User: The target is thioredoxin domain-containing protein 17 from Lymnaeoidea.

Target sequence: MNMVRTISVHGYEALTKALSGIQGSVYILFSGSQDEYGVSWCPDCVKAEPVINKNLEKAPSDATFIHCHVGDRNYWKKQDNEFRKDPKFLVKCVPTLLKFGSPQRLEEEQLFKDDLIQMMFEED

Starting minibinder sequence: MKEEREREFRKLHKAAIYYLLQYEDLSDEEISSLAKIASFLSKGGKIENLYELVKGFPALLELLKMYLSGYSYEEAKKWSDEYFKKKKKEKENR

This is the structural model for those sequences.
Amino acid sequence: MNMVRTISVHGYEALTKALSGIQGSVYILFSGSQDEYGVSWCPDCVKAEPVINKNLEKAPSDATFIHCHVGDRNYWKKQDNEFRKDPKFLVKCVPTLLKFGSPQRLEEEQLFKDDLIQMMFEED
Amino acid sequence: MKEEREREFRKLHKAAIYYLLQYEDLSDEEISSLAKIASFLSKGGKIENLYELVKGFPALLELLKMYLSGYSYEEAKKWSDEYFKKKKKEKENR
């Protein structure tokens, strides 16, 4: 069984700090942050998370999976927020699953589809 | 030489699949077909055998035609970048 390394980060600064020094493939899930009850303000993120999690065993064994909680809804709605502006990410919607450093990404309802998530984790 | 060019064009086709997913309105059948094409390529499928899989996707078909006609990776990548730059702009202007 493949055991991909998983990390949770909260906010843009934490994400950029976590990315320093990581080797191998990096996959980043951008998701709306959770409230005090552990529930994301983003319904599509809530629906996508279990689908992504059940497919993590198919990720490359040397990969790192980062679950990035982008911030609350007010922060996310600001069109000039760091995740939307940073050319390394250019996140336009949540959920977004991105293979860092590549054009490979899946957005919103695409993340409800097992075959697309599995495609995302296939190596070249 | 041939193996490297094959790998390069495999990467071009895979990148184009993700651009199609980002910039085109695709049916569930088309999305499933794209996933099958990506799987074929990831399993070492030969680009010369892509026709039946890609014929319904003009961008992927054009990359196949360029491969078969002897275009370099650099020429094909330039075409692909320009093609999808236009598609991105069209979607943003909807």
């Amino acid at each position: 069984m493949n055991m991909v390394r998983t990390i949770s980060v909260h906010g843009y600064e934490a994400l950029t700090k976590a990315l320093s020094g990581i080797q191998g493939s990096v996959y980043i899930l951008f998701s709306g942050s959770q409230d005090e009850y552990g529930v994301s303000w983003c319904p599509d993120c809530v629906k996508a998370e279990p689908v992504i999690n059940k497919n993590l065993e198919k990720a490359p064994s040397d990969a790192t999976f980062i679950h990035c909680h982008v911030g609350d809804r007010n922060y996310w709605k600001k069109q000039d927020n760091e995740f939307r502006k940073d050319p390394k990410f250019l996140v336009k919607c949540v959920p977004t699953l991105l293979k860092f450093g590549s054009p490979q990404r899946l957005e919103e309802e695409q993340l409800f589809k097992d075959d697309l998530i599995q495609m995302m984790f296939e190596e070249d | 030489m041939k193996e490297e060019r094959e790998r390069e064009f495999r990467k071009l086709h895979k990148a184009a699949i993700y651009y199609l997913l980002q910039y085109e309105d695709l049916s569930d059948e088309e999305i499933s077909s794209l996933a099958k094409i990506a799987s074929f390529l990831s399993k070492g499928g030969k680009i010369e055998n892509l026709y039946e899989l890609v014929k319904g996707f003009p961008a992927l078909l054009e990359l196949l035609k360029m491969y078969l006609s002897g275009y370099s990776y650099e020429e094909a990548k330039k075409w692909s970048d320009e093609y999808f730059k236009k598609k991105k702009k069209e979607k943003e202007n909807r």

All structures here are predicted, and the binding outcomes are computed from them rather than measured.

What does Ile17Asn/Leu21Met, in the binder's first helix, do in the first round?

Model: It is predicted to weaken binding greatly. In the parent sequence, Ile17 grazes target Met119 and Leu21 hydrogen bonds through its backbone to target Gln110. The variant cannot be placed reliably on the target, so its contacts are unknown, and neither mutation can be blamed alone. Both are dropped.

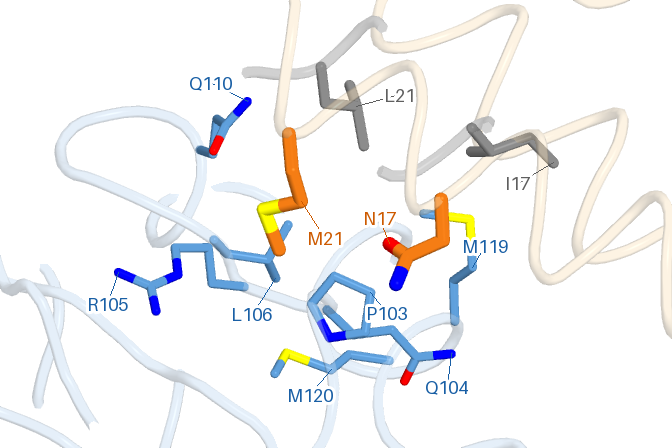
Ile17Asn/Leu21Met is shown with old side chains in gray, new ones in orange and target residues, including Leu106, Gln110 and Met119, in blue. Throughout, dashed lines are the polar contacts of just the one model drawn; some don't hold up in repeat predictions, and the text doesn't count them.

User: What about Leu21Tyr/Ser42His, which changes both the first and second helices?

Model: This is a large predicted loss, and the parent sequence stays. Besides the Leu21 bond, the parent has Ser42 resting against target Glu122 and hydrogen bonding to the backbone of target Glu123. Either larger ring might crowd its site, but the variant has no dependable bound arrangement to confirm that.

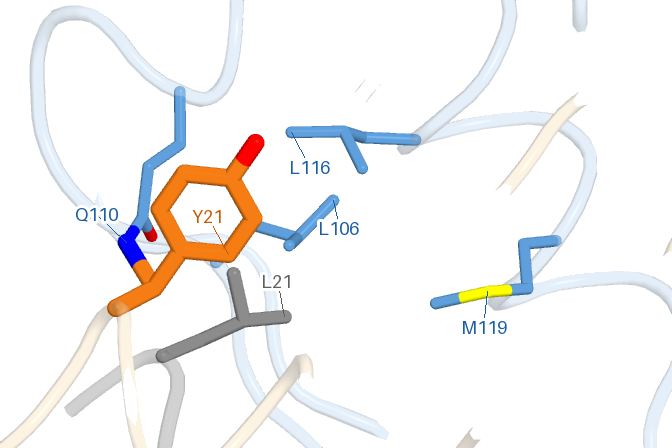
Leu21Tyr is shown with target Leu106, Gln110, Leu116 and Met119.

User: How does Ser32Arg in the second helix fare?

Model: It is expected to hurt and is not kept. Ser32 only brushes target Asp115. Arginine could in principle pair with that acid, but it finds no lasting partner on the target. Binder Tyr18 gains packing against target Leu106, so the contacts do not readily explain the loss.

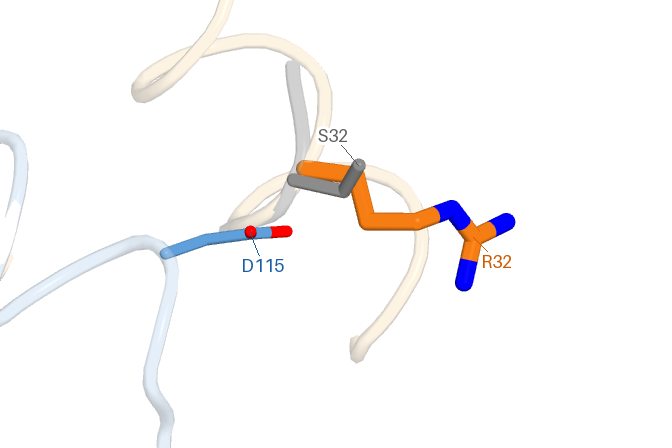
Ser32Arg is shown with target Asp115.

User: What happens with Ser39His/Asn49Asp?

Model: The pair is predicted to strengthen binding, and both mutations enter the parent sequence. On the second helix, Ser39 hardly reaches target Glu122, whereas histidine lies against it and forms a hydrogen bond. Binder Lys14 also gains a hydrogen bond to the backbone of target Glu123. Binder position 49, in a loop, has no persistent target contact before or after. Histidine's longer reach is a plausible cause, though this round does not separate the mutations.

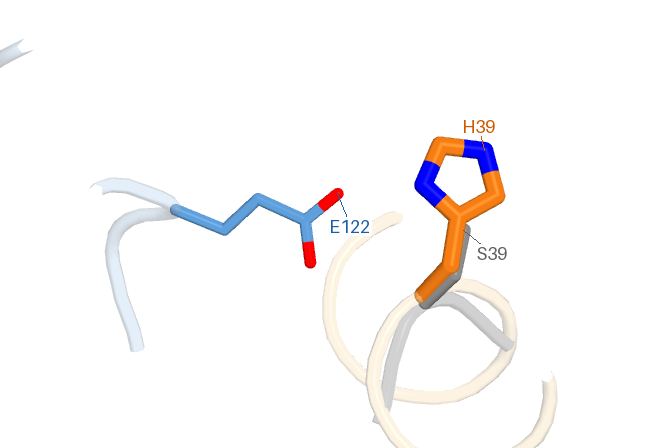
Ser39His is shown with target Glu122.

User: And Ala38Ser, next door on that helix?

Model: It is expected to help and is carried forward. Serine keeps alanine's packing against target Met119 and adds a hydrogen bond to target Glu122. A small side chain with a hydroxyl seems to suit this boundary between nonpolar and acidic surface. Elsewhere, binder Lys14 gains a salt bridge to Glu122 and binder Ile17 settles against Met119, while binder Lys14 and Ser42 lose their hydrogen bonds to the backbone of target Glu123.

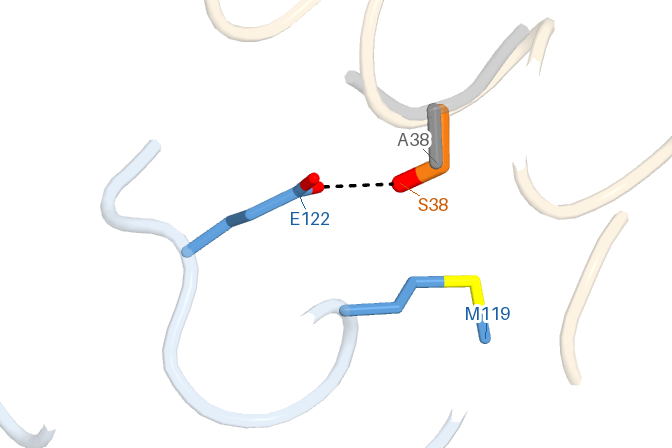
Ala38Ser is shown with target Met119 and Glu122.

User: What does Leu34Asp/His39Arg, also on the second helix, do?

Model: It brings a large predicted loss, so the parent sequence is unchanged. His39 now only skims target Glu122 in the parent, and arginine makes a salt bridge there. However, binder Lys14 loses its own salt bridge to Glu122, and binder Ser38 and Ser42 lose their hydrogen bonds to it. Binder position 34 has only faint contact with target Met119 either way. Arginine may displace the other partners, or aspartate may be poorly tolerated in place of a nonpolar residue.

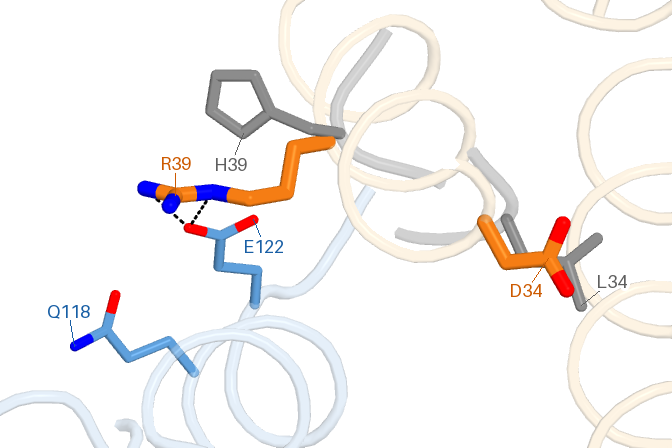
Leu34Asp/His39Arg is shown with target Gln118 and Glu122.

User: How about Tyr19Arg in the first helix?

Model: Predicted binding is about the same, and Tyr19 stays. Its ring lies against target Pro103, while arginine holds no stable contact. Binder Gln22 also loses its hydrogen bond to the Pro103 backbone and its packing against target Arg105. The contacts do not show why this costs so little.

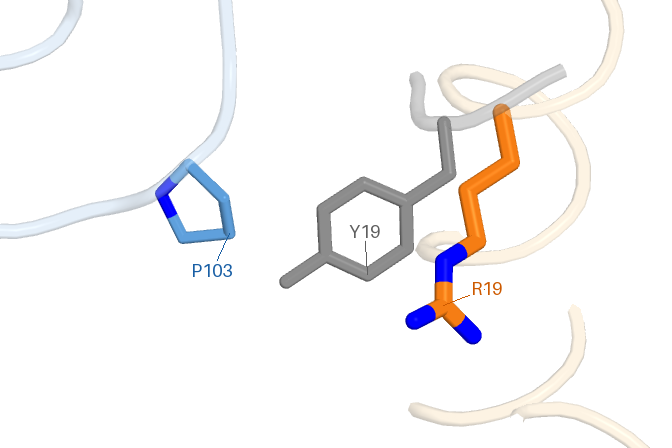
Tyr19Arg is shown with target Pro103.

User: And its neighbor, Tyr18Leu?

Model: That is expected to hurt badly and is discarded. Tyr18 nestles against target Gln104, Met119 and Met120, and hydrogen bonds to the Met119 backbone. With leucine, no trustworthy placement of the binder emerges. Leucine lacks both the broad ring and the hydroxyl, which suggests that tyrosine anchors the helix here.

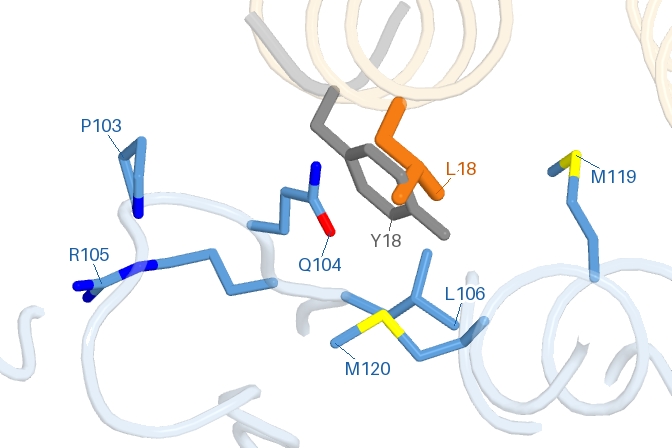
Tyr18Leu is shown with target residues including Gln104, Leu106, Met119 and Met120.

User: What does Leu21Ala do on its own?

Model: It is predicted to weaken binding sharply, so leucine remains. The hydrogen bond to target Gln110 survives, since it uses the binder's backbone. The losses are elsewhere: binder Lys14 gives up its salt bridge to target Glu122, and binder Tyr19 and Gln22 lose their hold on target Pro103. Leucine's size and shape may help seat the whole first helix.

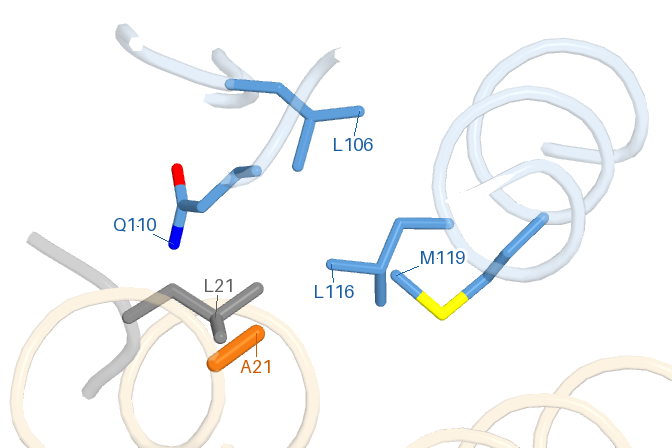
Leu21Ala is shown with target Leu106, Gln110, Leu116 and Met119.

User: What comes of Asp28Tyr in the second helix?

Model: It is a predicted loss and is left behind. Asp28 forms a salt bridge with target Lys113, whereas uncharged tyrosine makes no sustained contact. Binder Lys14 regains its hydrogen bond to the backbone of target Glu123, apparently too little to replace the charge pair.

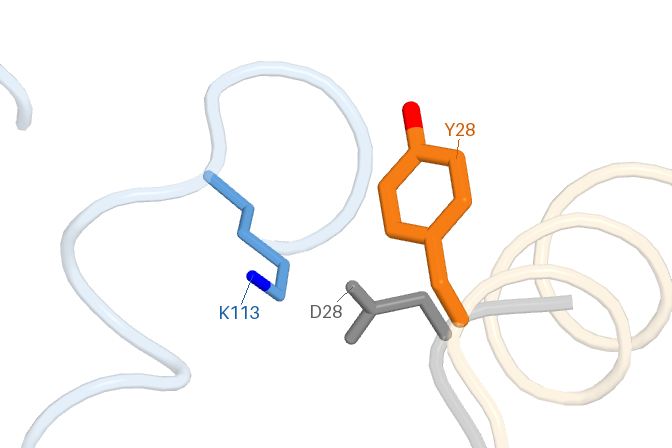
Asp28Tyr is shown with target Lys113.

User: And Asp28Leu at the same position?

Model: This too is expected to hurt, and Asp28 stays. The salt bridge gives way to a glancing contact with target Lys113, and binder Lys14 loses its bridge to target Glu122. Both replacements remove the negative charge, which is probably what this position contributes.

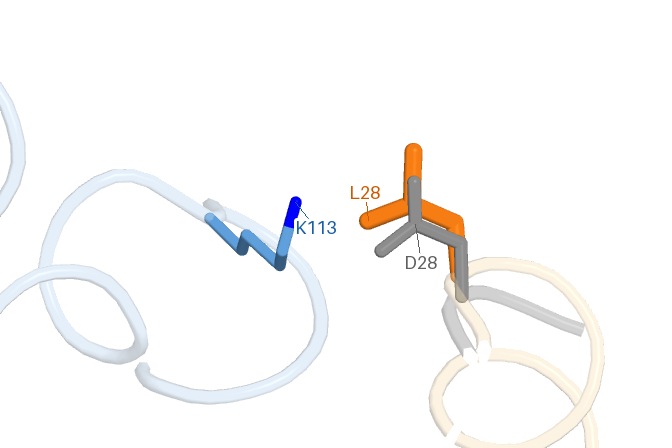
Asp28Leu is shown with target Lys113.

User: How does Gln22Tyr in the first helix turn out?

Model: Binding is predicted to be much weaker, so the parent sequence keeps glutamine. Tyrosine still leans on target Arg105 but loses the hydrogen bond to the backbone of target Pro103, and binder Tyr19 comes away from that proline. Glutamine's flexible amide seems to reach the backbone in a way the rigid ring cannot.

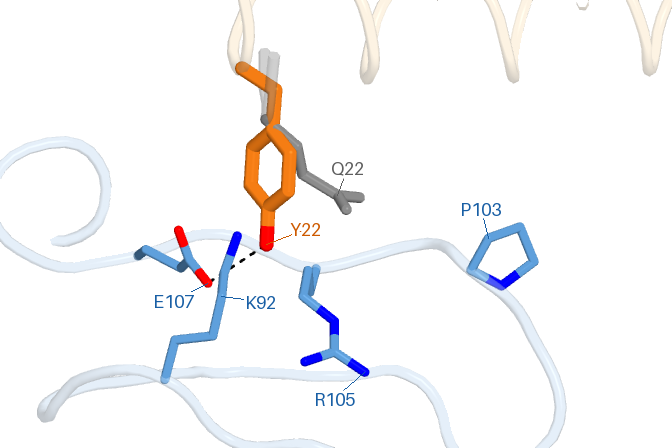
Gln22Tyr is shown with target Lys92, Pro103, Arg105 and Glu107.

User: What about Ala35Val in the second helix?

Model: This is a predicted gain, and it joins the parent sequence. Alanine scarcely meets target Leu116 and Met119, while valine packs against target Asp115 and Met119. Its extra methyl groups probably fill space between the binder's helix and the target's.

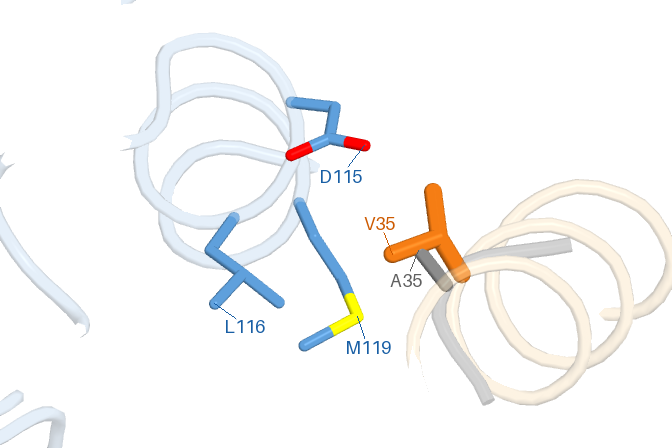
Ala35Val is shown with target Asp115, Leu116 and Met119.

User: What does His39Asn do?

Model: It leaves predicted binding essentially level, and histidine is retained. Asparagine's amide hydrogen bonds to target Glu122, which histidine touches only lightly in the parent. With other binder residues already engaging that glutamate, another bond may add little.

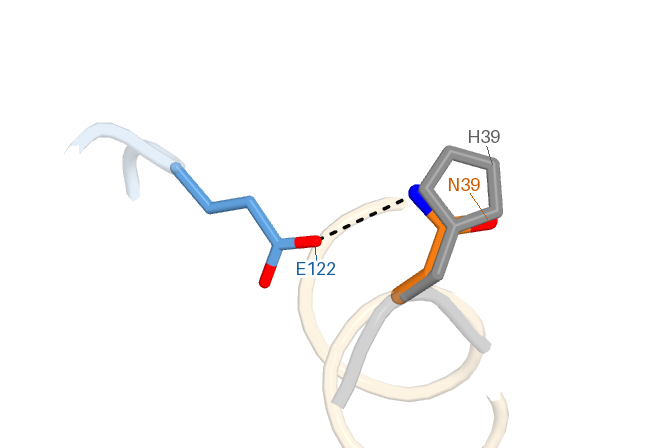
His39Asn is shown with target Glu122.

User: How does Gln22Phe compare with the parent sequence?

Model: It is predicted to weaken binding and is not adopted. Phenylalanine lies against target Arg105 and Glu107, but its ring cannot supply glutamine's hydrogen bond to the backbone of target Pro103. As with tyrosine, aromatic packing appears not to make up for that bond.

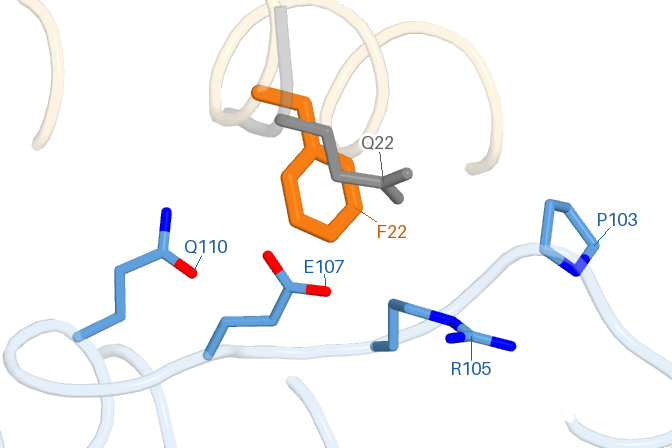
Gln22Phe is shown with target Pro103, Arg105, Glu107 and Gln110.

User: And Leu21Glu/Ser38Ala?

Model: The pair is expected to hurt severely, and neither mutation is kept. In the parent, Leu21 bonds through its backbone to target Gln110, and Ser38 contacts target Met119 and Glu122. The variant's position on the target is too uncertain to assign contacts. Alanine removes the hydroxyl that bonds to Glu122, undoing an earlier predicted gain, and glutamate puts a charge where leucine was. Their shares of the loss cannot be separated.

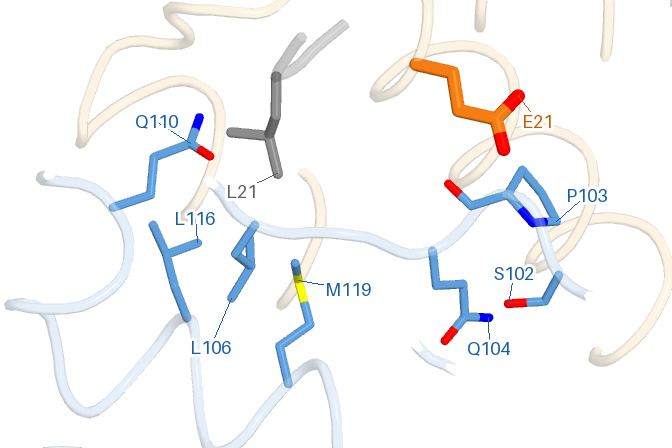
Leu21Glu, overlaid on the earlier design's pose, is shown with target residues including Leu106, Gln110, Leu116 and Met119.

User: Which design is best overall?

Model: It is the one carrying Ala35Val/Ala38Ser/Ser39His/Asn49Asp. It is predicted to bind far better than the starting design, and its interface is modelled with confidence.

Final sequence: MKEEREREFRKLHKAAIYYLLQYEDLSDEEISSLVKISHFLSKGGKIEDLYELVKGFPALLELLKMYLSGYSYEEAKKWSDEYFKKKKKEKENR

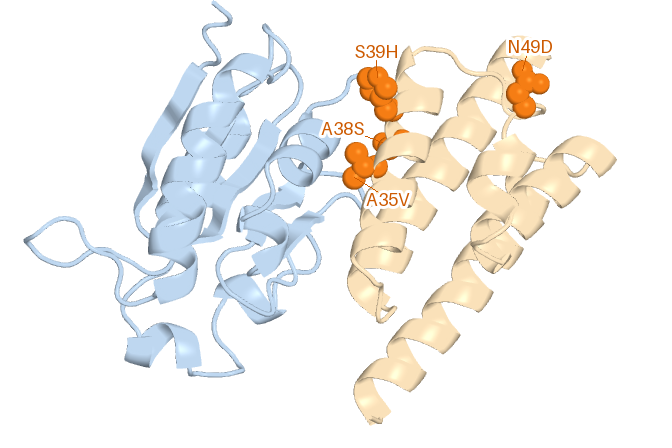
The final complex is shown with the target in pale blue, the binder in pale orange and side chains that differ from the start as orange spheres.

User: What does this target want from a binder?

Model: The predictions favor close packing around target Met119, supplied by binder Ile17, Tyr18, Val35 and Ser38. Tyr18 also covers target Gln104, Leu106 and Met120, and valine is preferred over alanine at binder position 35. Beside that patch, they favor polar partners for the target's acids: binder Lys14 pairs with Glu122 and Asp124, while the small hydroxyl side chains of binder Ser38 and Ser42 bond to Glu122.

They also favor leucine at binder position 21, glutamine at 22 for the backbone of target Pro103, and an acid at 28 near target Lys113. Binder position 19 tolerates tyrosine or arginine, and 39 histidine or asparagine.

The mutations to avoid, by these predictions, are leucine at binder position 18, alanine at 21, aromatic rings at 22, uncharged replacements at 28 and arginine at 32. Leu34Asp/His39Arg and every pair that replaces Leu21 are also expected to hurt greatly, though those rounds do not isolate a single cause.